Side-chain swaps in a minibinder against a Clp R domain-containing protein

Target, from a Streptosporangiales Clp R domain-containing protein: MFARFTEEARKAVIRAGILALDAGRPTLETDLMLLALAETRPFTLRSFTATAAAVRERVGAGDTGALLSTLGIDVDVVRRRTRAGADDPAAWRLRRSRVRPLRVMLYGPLGQLPLAMHARKVVEVALWRPGPVTGEHLMWGLLADGANGTARVLSDLGVDLRDLVQELGMPVARRSA

Starting minibinder, 66 residues: NNSDDDGDRIIVVEKEEKDGKYFLYVFTYNKDGKLLDMMKFYIPGVNEKQYDEIYRALERVVNPDQ

Predicted starting complex, target first:
């Protein structure tokens, strides 16, 4: 599935997976996908005014990397030296299950986990569009499903959702023919 | 000894207290038990409880999936 992703969008999903593994989550959820987008910024959305720190606090993800970094331990260096290809986007796979076609899995050097239903929807909605999956498409997928809580998180952090949706140039406007 | 899978490497985090100083090591072994790499970190200005918390944090970074 990553073959259709831009490099930036692929890195964002991989970052979300690393965040979920670090947090001991059984699945990749939309809250950590949102945090990964806020951290990696695979887009140039001016209306995305929430900081990564604010999103992290709101979703309660913790910050193991910051703790270790204050001690001179570079988590990215440690990962690269202990796990071959840990930070290489090419070493990670996003795959639909052959046995359970509604199940999407993220596989990588640090581990594997299923995408939760709402996170799978984000990826699938983005893949239904022609062309590459971009960071903007991932952001749109998070906003298009009101049940995953992204709109609430961003609204609570003072993001103007109408401006954000307008800046994204939503697929509905392109499909209005 | 190269692997397509992280499960083929054994990563061990060890604590060492030496001369009143705290250290953490990260050892990387292949599946045959041969040492491939070692990192050493000095952990200054912490008590034993904080040292243990840092050890566990580093363990989660290198062995996140169990």
């Amino acid at each position: 599935m990553f073959a259709r992703f831009t490099e930036e969008a692929r890195k964002a999903v991989i970052r979300a997976g690393i965040l979920a593994l670090d947090a001991g989550r059984p699945t990749l959820e939309t809250d950590l996908m949102l945090l990964a987008l806020a951290e990696t910024r695979p887009f140039t959305l001016r209306s995305f005014t929430a900081t990564a720190a604010a999103v992290r606090e709101r979703v309660g993800a913790g910050d193991t990397g910051a703790l270790l970094s204050t001690l001179g331990i570079d988590v990215d260096v440690v990962r690269r030296r202990t796990r071959a290809g840990a930070d290489d986007p090419a070493a990670w796979r996003l795959r639909r299950s052959r046995v359970r076609p509604l199940r999407v899995m993220l596989y990588g050097p640090l581990g594997q986990l299923p995408l939760a239903m709402h996170a799978r929807k984000v990826v699938e909605v983005a893949l239904w569009r022609p062309g590459p999956v971009t960071g903007e498409h991932l952001m749109w997928g998070l906003l298009a499903d009101g049940a995953n809580g992204t709109a609430r998180v961003l609204s609570d952090l003072g993001v103007d959702l109408r401006d954000l949706v307008q800046e994204l140039g939503m697929p509905v406007a392109r499909r209005s023919a | 000894n190269n692997s397509d899978d992280d499960g083929d490497r054994i990563i061990v985090v060890e604590k060492e207290e030496k001369d009143g100083k705290y250290f953490l090591y990260v050892f990387t072994y292949n599946k045959d038990g041969k040492l491939l790499d070692m990192m050493k970190f000095y952990i200054p200005g912490v008590n034993e409880k904080q040292y243990d918390e840092i050890y566990r944090a580093l363990e989660r970074v290198v062995n996140p999936d169990q």

The site centred on a helical, largely hydrophobic surface formed by target L68, L71, I73, V75 and V78, followed by R79, R81, T82 and R83. The starting binder covered it with I54, A57, L58 and V61 from its helix and I11, M39 and F41 from its strands, while its loop residue P64 lay against target L21 and L110. All structures, and all verdicts on whether binding rose, fell or held, were computed rather than measured.

Candidate 1 combined D6->A, I54->T and A57->L, and was a better predicted binder than the start. On the binder helix, A57 had reached only target L68, whereas leucine also met T64 and L67. T54 kept the contact with target L71, and loop position 6 gave up a marginal one with target A84. Binder I43 and L58 also settled against target I73, and binder R60 against target G24. Wider hydrophobic coverage by L57 was a plausible cause, although no swap was isolated. This design became the current lead.

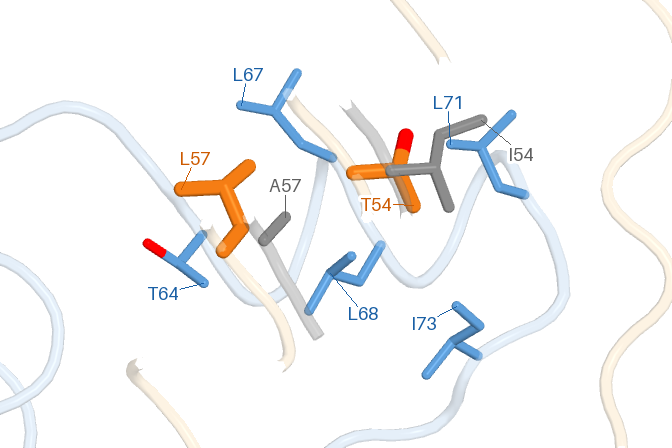
Swaps A57->L and I54->T beside target T64, L67, L68, L71 and I73, with old side chains gray, new ones orange and target residues blue. The close-ups each come from a single predicted structure, whose polar contacts are dashed; only those that persist from model to model count as bonds in the text.

Candidate 2 carried D65->Q alone, and predicted binding was improved. In the binder's C-terminal loop, aspartate had only grazed target L110 and G111. Glutamine rested on target L21 and hydrogen-bonded to the backbone of target Q112. A neutral amide probably suited this partly nonpolar edge better than a carboxylate, which is costly to remove from water. The swap was carried forward.

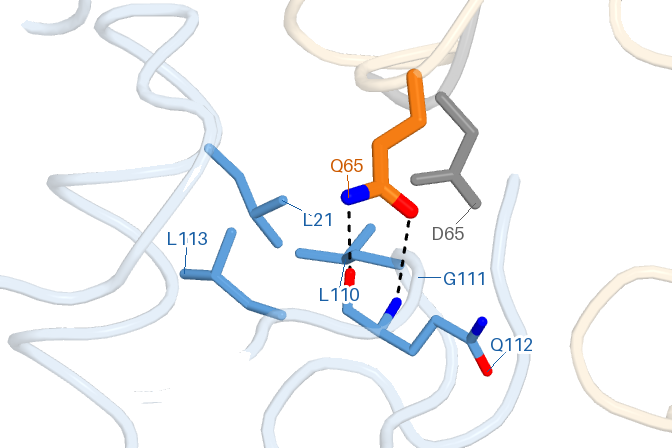
Swap D65->Q with target L21, L110, G111, Q112 and L113.

Candidate 3, with R9->E and N63->M, scored far below the current lead. Both loop positions lost hydrogen bonds, R9 to the backbone of target T82 and N63 to target R83. Binder P64 moved from target L21 and L110 onto R83, and binder Q65 switched to backbone pairing with target L110 and Q112. The original polar contacts may have held these loops in place, though the two effects could not be separated.

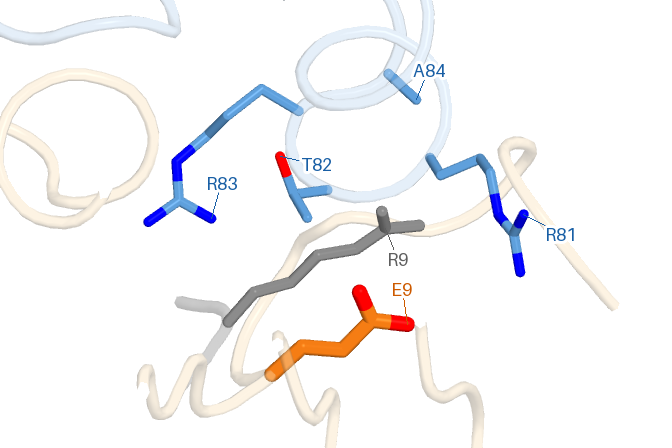
Swap R9->E with target R81, T82, R83 and A84.

In candidate 4, A6->W, Y42->F and Q65->Y were together predicted to be harmful. W6 added contacts with target R83, G108 and P109, while strand position 42 stayed at the fringe of target L71. Y65 kept a hydrogen bond to the target Q112 backbone but lay against G111 and Q112 instead of L21. Bulky rings may have fitted the loops poorly despite the new contacts.

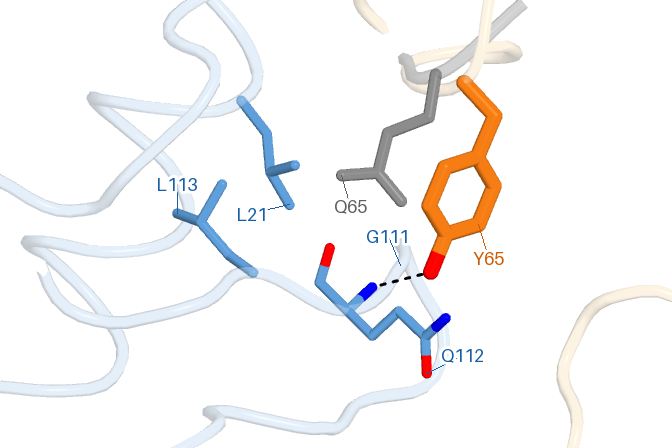
Swap Q65->Y with target L21, G111, Q112 and L113.

Candidate 5 introduced V26->S, D37->Q and M39->F into the strands and was predicted to bind much more weakly. In the current lead, D37 formed a salt bridge with target R81, M39 lay against target V78 and R81, and V26 skimmed target T82. The variant could not be placed reliably on the target, so its contacts were unknown. Loss of the charge pair, a rigid ring replacing flexible methionine, or a sheet destabilised by serine could each have contributed.

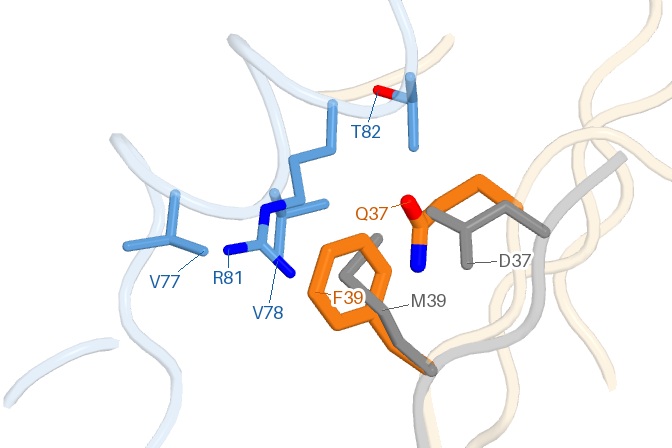
Swaps M39->F and D37->Q with target V77, V78, R81 and T82.

Candidate 6 made the single swap R60->S, and predicted binding was reduced. From the binder helix, arginine had stretched along target D22, A23 and G24 and hydrogen-bonded to the D22 backbone. Serine made no lasting contact, presumably because it was too short to span the gap.

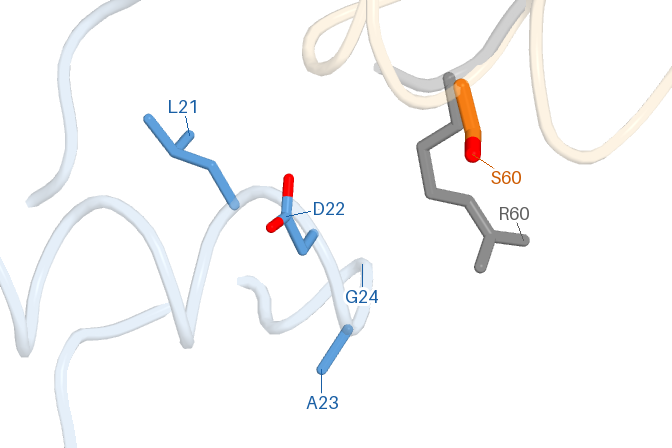
Swap R60->S with target L21, D22, A23 and G24.

Candidate 7 paired P44->K with E59->N and scored above the current lead. Loop position 44 only brushed target L71 before and after, and helix position 59 had no stable partner in either form. The contacts did not explain the gain, which might have reflected loop flexibility or the shift in net charge. Both swaps were kept.

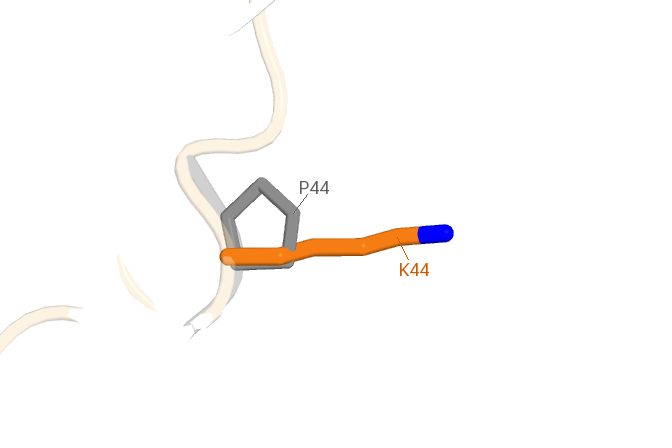
Swap P44->K, with no target residue near enough to be drawn.

Candidate 8, carrying M38->E, L57->A and Q65->N, was a much poorer predicted binder. Alanine gave up leucine's packing against target L67 and L68, and binder R60 lost touch with target G24. N65 retained the hydrogen bond to target Q112 but left L21, while strand position 38 remained marginal to target R81. The lost hydrophobic coverage was a likely contributor, although the new charge at 38 could also have mattered.

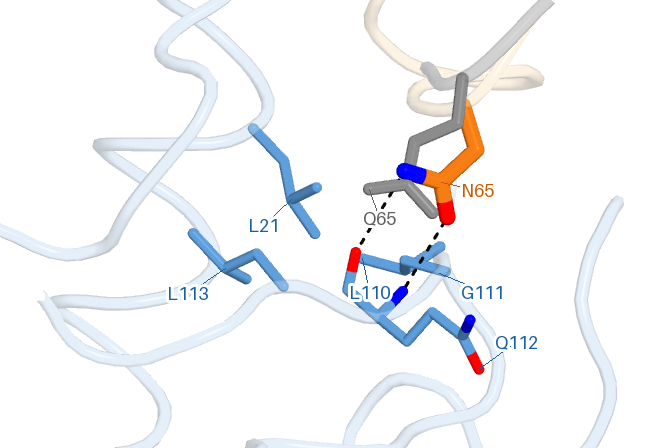
Swap Q65->N with target L21, L110, G111, Q112 and L113.

Candidate 9 carried Q65->N by itself, and predicted binding was essentially unchanged. Asparagine made only glancing contact with target L21, R25 and Q112, and binder R9 lost its hydrogen bond to target T82. Glutamine's particular contacts therefore seemed dispensable, and its advantage over aspartate may have come from removing the charge. The result also pointed to positions 38 and 57 as the likelier sources of the drop in candidate 8. The current lead kept Q65.

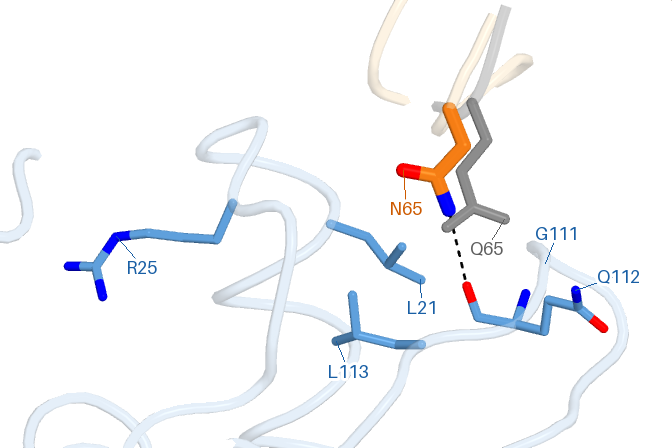
Swap Q65->N with target L21, R25, G111, Q112 and L113.

Candidate 10 combined I43->Q, R60->H and V62->I and was predicted to bind more weakly. Strand position 43 exchanged packing against target L71 and I73 for a hydrogen bond to the L71 backbone. H60 bonded to the backbone of target L21 and D22 but no longer covered A23 and G24. I62 shifted from target T82 to V78, keeping its backbone bond to R83. The new hydrogen bonds apparently did not repay the lost packing.

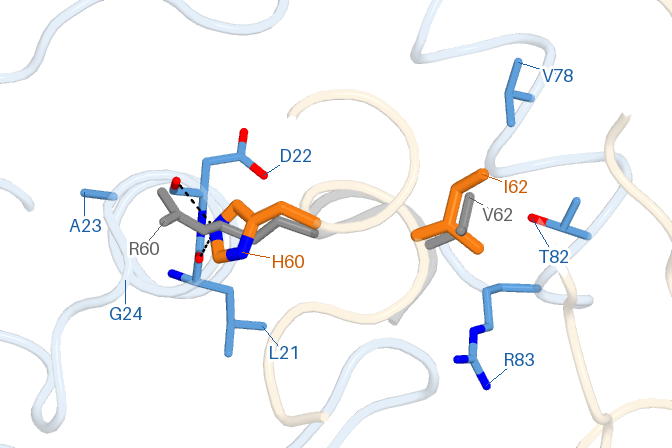
Swaps R60->H and V62->I with target L21 to G24, V78, T82 and R83.

With V61->A, N63->G and Q65->P, candidate 11 scored below the current lead. Helix residue V61 had nestled against target V75 and R79, whereas alanine offered only a backbone hydrogen bond to R79. G63 bonded to target R83 through its own backbone, P65 had no steady partner, and binder P64 came away from target L21 and L110. Glycine and proline alter backbone preferences and may have reshaped the tail.

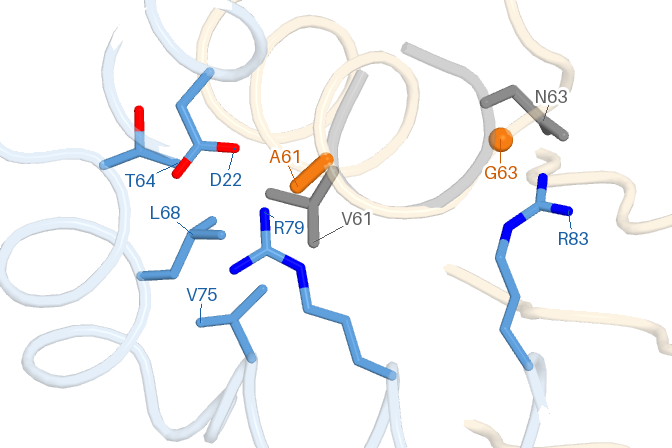
Swaps V61->A and N63->G with target D22, T64, L68, V75, R79 and R83.

In candidate 12, L24->F, D37->E and P64->Q were jointly predicted to be very harmful. F24, on a strand, gained contact with target I73, and E37 preserved the salt bridge to target R81. Q64 kept target L21 but lost L110, binder Q65 lost its bond to target Q112, and binder R60 slipped off target A23 and G24. These losses suggested that proline's rigidity had organised the region, though the other swaps could not be cleared.

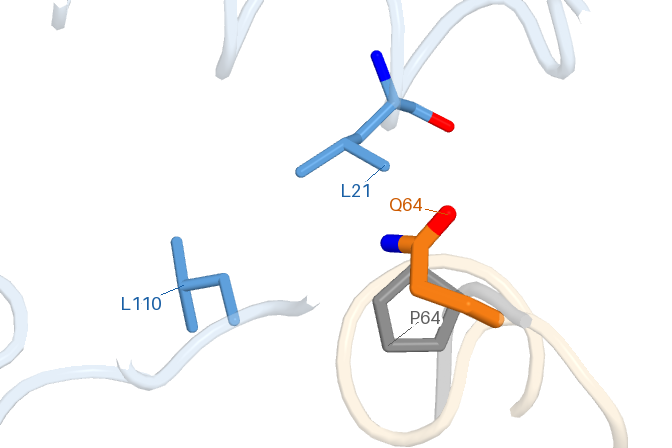
Swap P64->Q with target L21 and L110.

Candidate 13, with D5->E and L57->Y, was a poorer predicted binder. Loop position 5 lost a faint contact with target A84. Tyrosine covered target T64 as well as L67 and L68, but binder R60 again left target A23 and G24. The larger ring may have disturbed that arginine, one helical turn away.

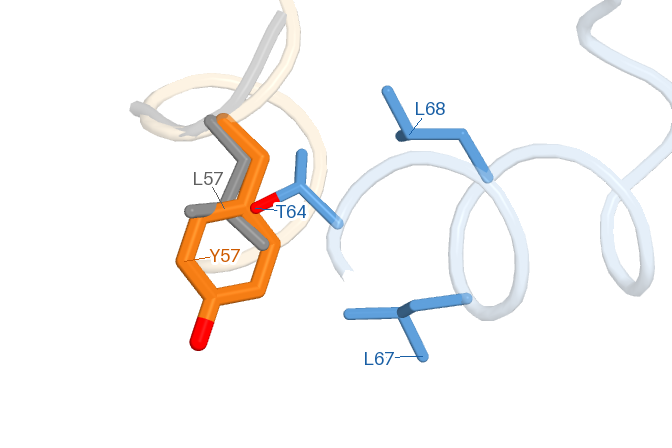
Swap L57->Y with target T64, L67 and L68.

Candidate 14 carried A6->Y and Y42->F, a pair predicted to be harmless. Where alanine had grazed target A84, Y6 lay against target A91 and P109, and position 42 still hardly met target L71. The extra packing brought no evident benefit, and neither swap was kept. Tolerance of F42 here suggested that W6 or Y65 had been the liability in candidate 4.

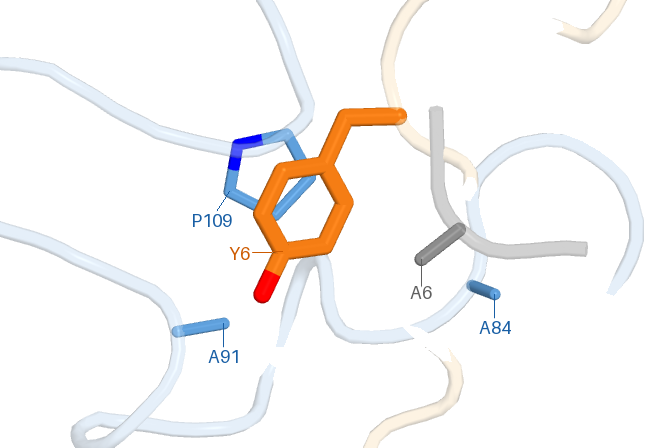
Swap A6->Y with target A84, A91 and P109.

Candidate 15 combined R9->M, L58->F and P64->G, and predicted binding was greatly reduced. F58 extended its contact from target I73 to L68 and V78. However, methionine could not replace arginine's hydrogen bonds to the backbone of target R81 and T82, and glycine abandoned target L21 and L110. Binder I43, V61 and Q65 also lost contacts with target L71, R79 and Q112, respectively. Losses around the rim probably outweighed any central gain.

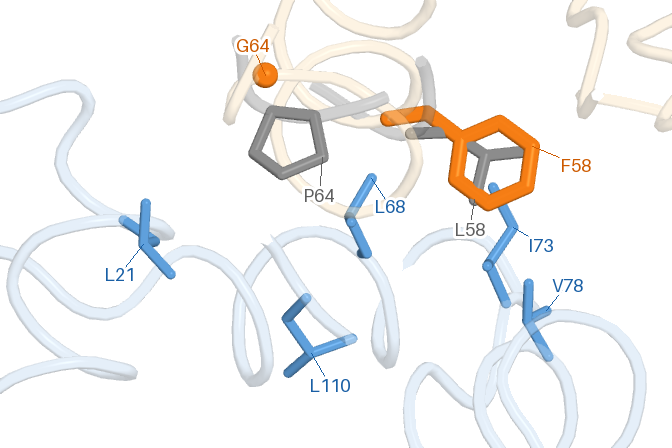
Swaps L58->F and P64->G with target L21, L68, I73, V78 and L110.

The best design overall was candidate 7, which carried D6->A, P44->K, I54->T, A57->L, E59->N and D65->Q. It was a far better predicted binder than the start, with a confidently modelled interface.

Final sequence: NNSDDAGDRIIVVEKEEKDGKYFLYVFTYNKDGKLLDMMKFYIKGVNEKQYDETYRLLNRVVNPQQ

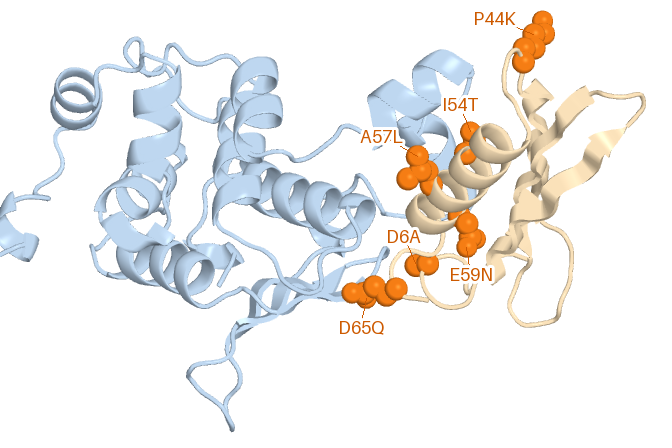
The final complex, with the target pale blue, the binder pale orange and side chains that differ from the start as orange spheres.

Overall, the predictions favored a hydrophobic binder face of M39, F41, I43, L57, L58 and V61 over the target surface from L67 to R79, with leucine at 57 apparently preferable to alanine or tyrosine. At the rim, single swaps supported a long arginine at 60, reaching target D22 to G24, and a neutral amide rather than aspartate at 65. Combined swaps suggested, less directly, keeping R9 for the target backbone at R81 and T82, D37 for target R81, N63 for target R83, and a rigid P64 against target L21 and L110. The predictions disfavored designs that shrank the central side chains, made I43 polar, or added aromatic bulk while giving up these rim contacts.